Researcher: The target is a DUF2087 domain-containing protein from Lactobacillus: MRYIDADGVVKVWPGKAKNRLLILKYLATKFEPTKKYSEQEVNLTLMHFVSDYVTRRRDLIENHFLNRTDDGRIYWLNEANRVKD

The starting nanobody, numbered sequentially, is: EVQLVESGGGVVQPGGSLRLSCAASGFTFKNRLMSWVRQAPGKGPEWVSSINTYDGNTLYADSVKGRFTISRDNSKNTLYLQMNSLRPEDTALYYCARDLTLSELENFDYSSQGTLVTVSS

Computed backbone of the complex, before any changes:
Amino acid sequence: MRYIDADGVVKVWPGKAKNRLLILKYLATKFEPTKKYSEQEVNLTLMHFVSDYVTRRRDLIENHFLNRTDDGRIYWLNEANRVKD
Amino acid sequence: EVQLVESGGGVVQPGGSLRLSCAASGFTFKNRLMSWVRQAPGKGPEWVSSINTYDGNTLYADSVKGRFTISRDNSKNTLYLQMNSLRPEDTALYYCARDLTLSELENFDYSSQGTLVTVSS
Repeated sequence: MRYIDADGVVKVWPGKAKNRLLILKYLATKFEPTKKYSEQEVNLTLMHFVSDYVTRRRDLIENHFLNRTDDGRIYWLNEANRVKD
Repeated sequence: EVQLVESGGGVVQPGGSLRLSCAASGFTFKNRLMSWVRQAPGKGPEWVSSINTYDGNTLYADSVKGRFTISRDNSKNTLYLQMNSLRPEDTALYYCARDLTLSELENFDYSSQGTLVTVSS
């Protein structure tokens, strides 16, 4: 994908929503399906692949790639999007 | 071979400051996410801070945010941790790490000696 360099780092945040969802799907692949994460653990995971990890974490929640508790203490991968493939 | 050598530790009073250094060799330093990890006596390893290679973005554990500053000098292959307003609970062996992930933290490879920071009156 042209938005991602050879090291797997997202270099470009696309202008079109379709392409943004592809980037978010890519980032979601970095999370293990059965693991629960603290907010810090989500940030550290994303930091390997994006500079703007706080915004991308919110995007992952808002676009239903990740779930979280109301208090933000626990995050986990939303398996529903994987089953639809 | 990959080598990471920490230095700059010492004994300091509460409220004091120290600057840690980590000299890196055997890999392309500028391309790697770098981190500080510490281990207090009787505790497991604790992530302290990380710095990205791109844009210089930093992340800090809540326990050190606002007091510690991570930085790097890619021309010298050196990672730094500026520690201000030190507290007794900051007493630990401090290690630097390359490409630290959560899995690596759980099974942290203590391949270096670290540098000891002791905060006591």

Modeller: All structures and binding effects here are predictions from computer-generated interfaces, not measurements.

Researcher: Binder T53 has no steady target contact. Does T53R tend to improve or spoil binding?

Modeller: It is predicted to improve it and becomes the baseline. R53 only grazes target D7 and V9, while binder Y54 gains hydrogen bonds to the target backbone at M47 and V50. Positive charge near acidic D7 may help.

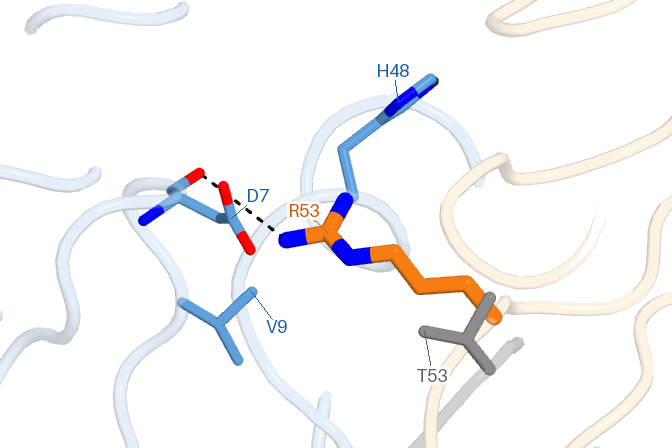
T53R beside target D7, V9 and H48, with the old side chain gray, the new orange and target residues blue. The close-ups each come from a single predicted structure, whose polar contacts are dashed; the text follows the consensus of the predictions, so the two can differ.

Researcher: Binder L100 hydrogen-bonds to target H48 through its backbone. Is L100F an upgrade?

Modeller: No, it's a predicted sideways move, so the baseline stays. F100 keeps that bond and rests against target L44, but binder Y54 loses its new hydrogen bonds, perhaps cancelling the benefit.

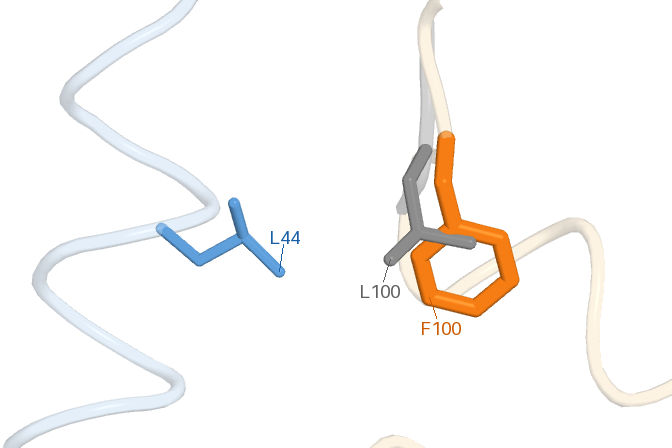
L100F beside target L44.

Researcher: Binder Y54 touches target V9 and bonds to the backbone of M47, V50 and S51. After Y54D+L100F, does binding go down?

Modeller: No, predicted binding goes up, and both substitutions are kept. D54 has no steady contact, F100 again meets target L44, and several hydrogen bonds disappear. Since L100F alone is neutral, Y54D seems to make the difference, though the contacts don't explain why.

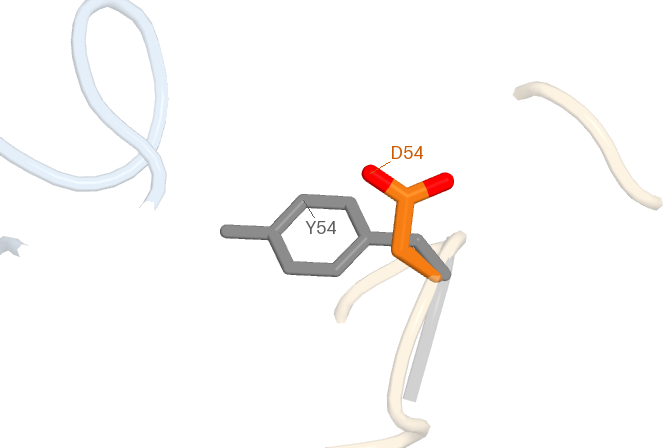
Y54D, with the old binder overlaid on the new pose.

Researcher: Binder N57 now just brushes target M47 and Y53. Does N57A improve or spoil binding?

Modeller: It seems to do neither in the predictions and isn't kept. Alanine brushes the same residues, suggesting the amide adds little here.

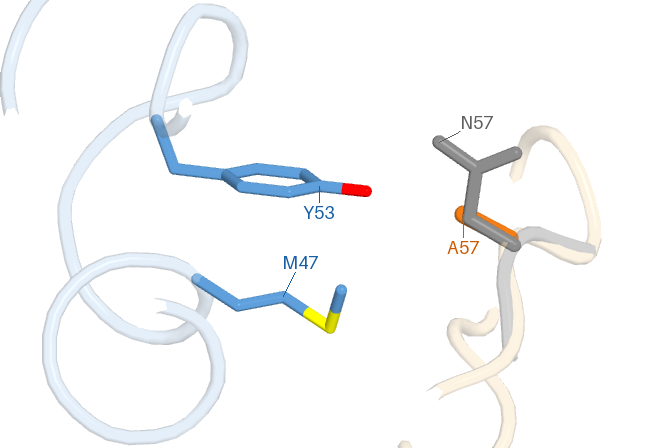
N57A beside target M47 and Y53.

Researcher: Binder L59 lies against target Q40, N43, L44 and M47, F100 meets L44 and H48, and T101 touches H48. Is L59M+F100N+T101Y an upgrade?

Modeller: No, it's a large predicted downgrade. The pose shifts: M59 trades target Q40 for Y53, Y101 meets H48 and F49, and N100 loses the L44 contact and H48 bond. Those losses may matter, but no single substitution can be blamed.

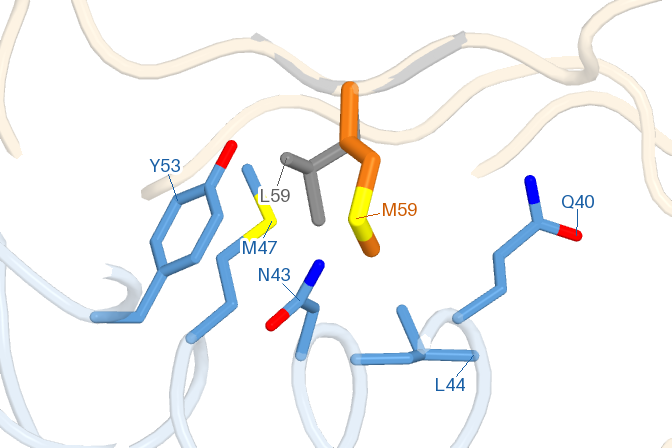
L59M among target Q40, N43, L44, M47 and Y53, with the old binder overlaid on the new pose.

Researcher: Binder D55 and D109 lack steady contacts, and N57 still brushes target M47 and Y53. After D55G+N57A+D109N, does binding fall?

Modeller: No, predicted binding rises, and all three join the baseline. A57 settles against target M47, S51 and Y53. Binder N52 bonds to target S51, and R53 forms a salt bridge with target D5. Since N57A alone is neutral, glycine's flexibility or the reduced negative charge may contribute.

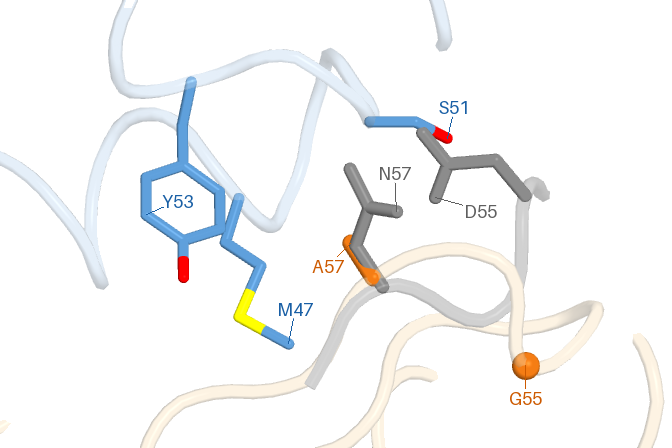
N57A and D55G with target M47, S51 and Y53, the old binder overlaid on the new pose.

Researcher: Binder S50 touches target M47, L59 covers N43, L44, M47 and Y53, and T101 grazes L44 and H48. Does S50W+L59V+T101S improve or spoil binding?

Modeller: It is predicted to spoil it badly. The mutant has no reliable placement, so its contacts are unknown. Tryptophan might crowd the interface, or valine might reach less of it.

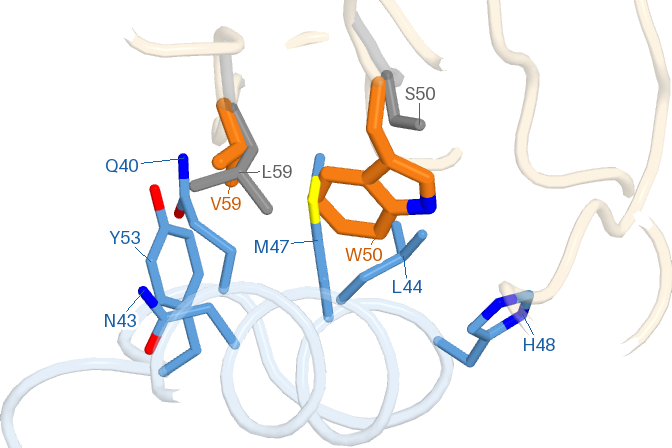
L59V and S50W overlaid on the earlier pose, with target Q40, N43, L44, M47, H48 and Y53.

Researcher: Binder N31 scarcely reaches target D7. Is N31R an upgrade?

Modeller: Yes, it's a predicted upgrade and is carried forward. R31 forms a salt bridge with D7, so the added length and positive charge likely explain the gain.

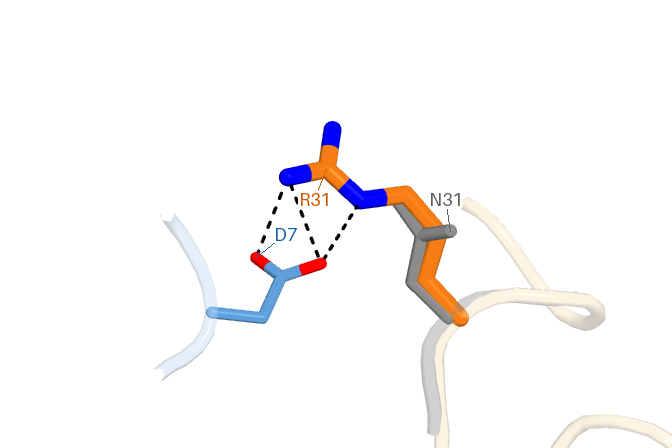
N31R beside target D7.

Researcher: Binder R31 holds that bridge, and A57 sits against target M47, S51 and Y53. After R31N+A57T, does binding go down?

Modeller: Yes, predicted binding drops sharply. N31 only grazes D7. T57 bonds to the backbone of target S51, while binder N52 loses its S51 bond. The missing salt bridge probably contributes; threonine's share is unclear.

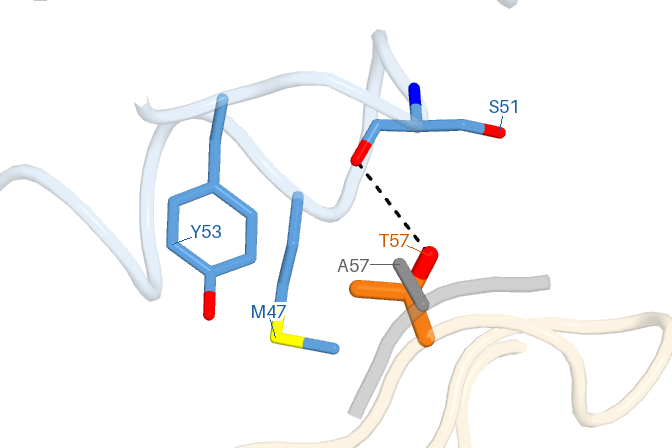
A57T beside target M47, S51 and Y53.

Researcher: Binder L33 rests on target M47 and H48, and S50 on M47. Does L33Y+S50D help or harm binding?

Modeller: It is expected to harm it greatly. Both new side chains hydrogen-bond to target H48, but binder F100 loses its backbone bond there. D50 also puts a charge against hydrophobic target L44 and M47, where shedding water may cost more than the new bonds repay.

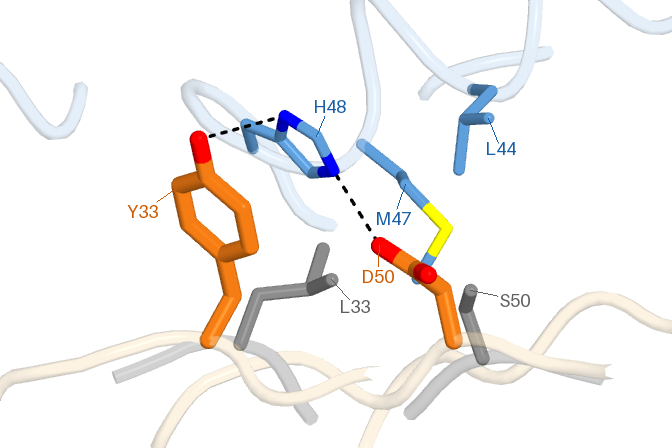
S50D and L33Y beside target L44, M47 and H48.

Researcher: In the baseline, binder F100 makes just that backbone bond. Is F100L an upgrade?

Modeller: No, it's a predicted sideways move, so F100 stays. Leucine keeps the bond to target H48, which probably makes the two interchangeable.

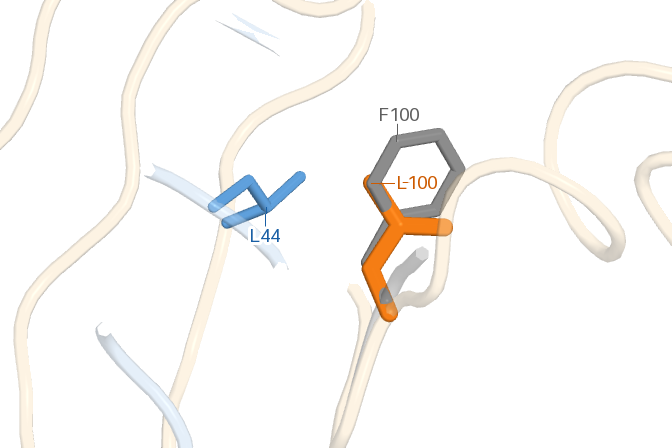
F100L beside target L44.

Researcher: Binder I51 only skims target M47. After I51F, does binding weaken?

Modeller: Yes, predicted binding weakens greatly. F51 still skims M47, and binder F100 gains contact with target L44, so the contacts don't explain it. The larger ring might disturb the nanobody's own packing.

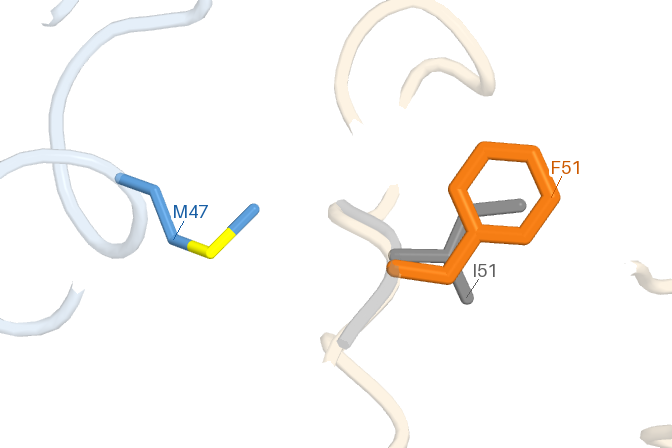
I51F beside target M47.

Researcher: Binder R53 now forms salt bridges with target D5 and D7 and leans on V9. Does R53I improve or spoil binding?

Modeller: It is predicted to spoil it severely. I53 has no steady contact, likely because a short, uncharged side chain cannot engage those aspartates.

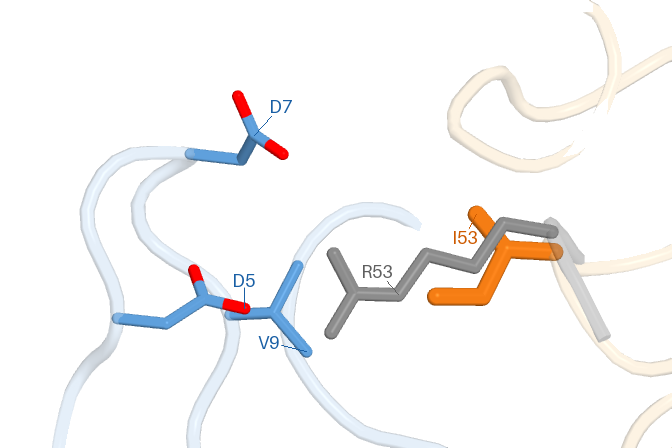
R53I with target D5, D7 and V9.

Researcher: Binder T58 bonds through its backbone to target Y53, while binder R53 holds those bridges. Is R53F+T58V an upgrade?

Modeller: No, it's a predicted downgrade. V58 keeps the backbone bond and F53 still touches target V9, but binder S50 leaves target M47. The lost salt bridges are the likeliest cause, though T58V isn't tested alone.

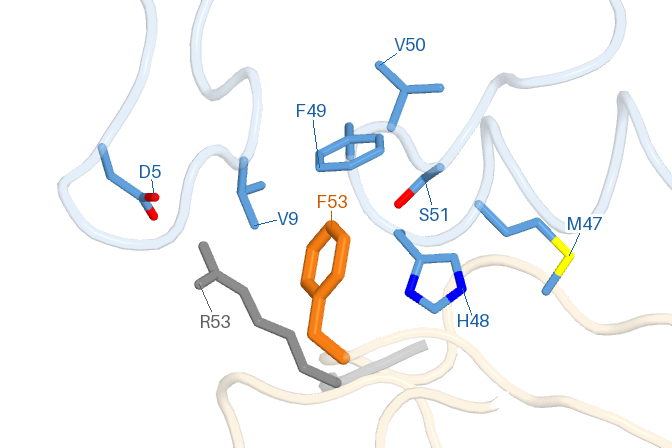
R53F with target D5, V9 and M47 through S51.

Researcher: Binder R31 and R53 pair with the target's aspartates, while G55 has no steady contact. After R31N+R53T+G55S, does binding go down?

Modeller: Yes, predicted binding falls steeply. N31 hydrogen-bonds to target D7, T53 grazes V9, and S55 finds no steady partner. Binder D54 gains a bond to target S51, but hydrogen bonds apparently cannot replace the salt bridges here.

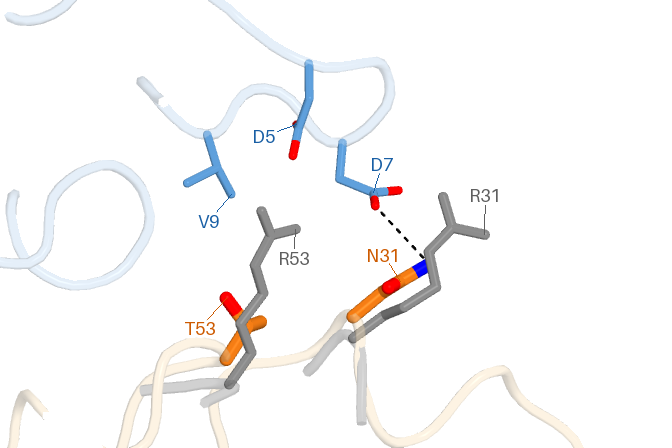
R53T and R31N with target D5, D7 and V9.

Researcher: Binder L102 lies against target E41 and L44, and R53 bridges to D5 and D7. Does R53T+L102P improve or spoil binding?

Modeller: It tends to spoil it in the predictions. P102 keeps both contacts, whereas T53 has no steady ones. That points again to the lost arginine, although proline could contribute.

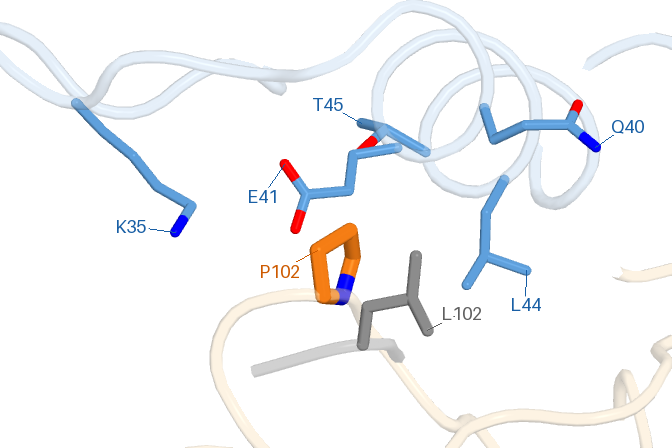
L102P with target K35, Q40, E41, L44 and T45.

Researcher: Which design is best overall?

Modeller: The one carrying N31R+T53R+Y54D+D55G+N57A+L100F+D109N, with a confidently modelled interface and far better predicted binding than the start: EVQLVESGGGVVQPGGSLRLSCAASGFTFKRRLMSWVRQAPGKGPEWVSSINRDGGATLYADSVKGRFTISRDNSKNTLYLQMNSLRPEDTALYYCARDFTLSELENFNYSSQGTLVTVSS

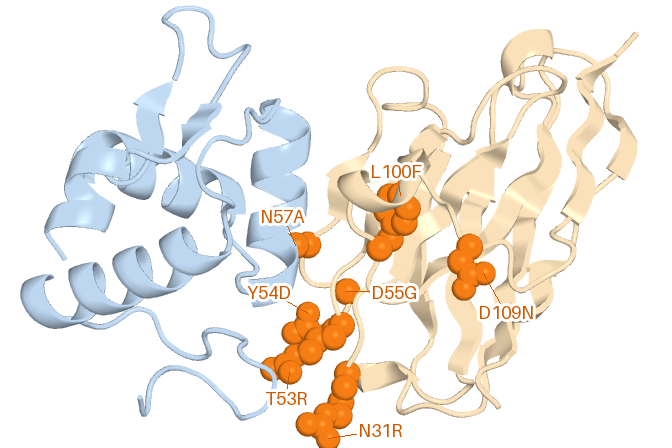
The final complex, with the target pale blue, the binder pale orange and side chains changed from the start as orange spheres.

Researcher: What does this target want from a binder?

Modeller: The predictions favor arginines at binder positions 31 and 53, facing the target's acidic loop at D5 and D7. Against the helical surface around target L44 and M47, they favor leucines at binder 33, 59 and 102, with small, uncharged S50 and A57, the latter in combination with G55 and N109.

They also favor keeping the hydrogen bonds from binder N52 to target S51, and from the backbone of binder 58, 60 and 100 to target Y53, Q40 and H48 respectively. Leucine or phenylalanine suits position 100. They argue against removing either arginine or placing phenylalanine at binder 51 and, less certainly because the evidence comes from combined substitutions, against bulk or charge at binder 50.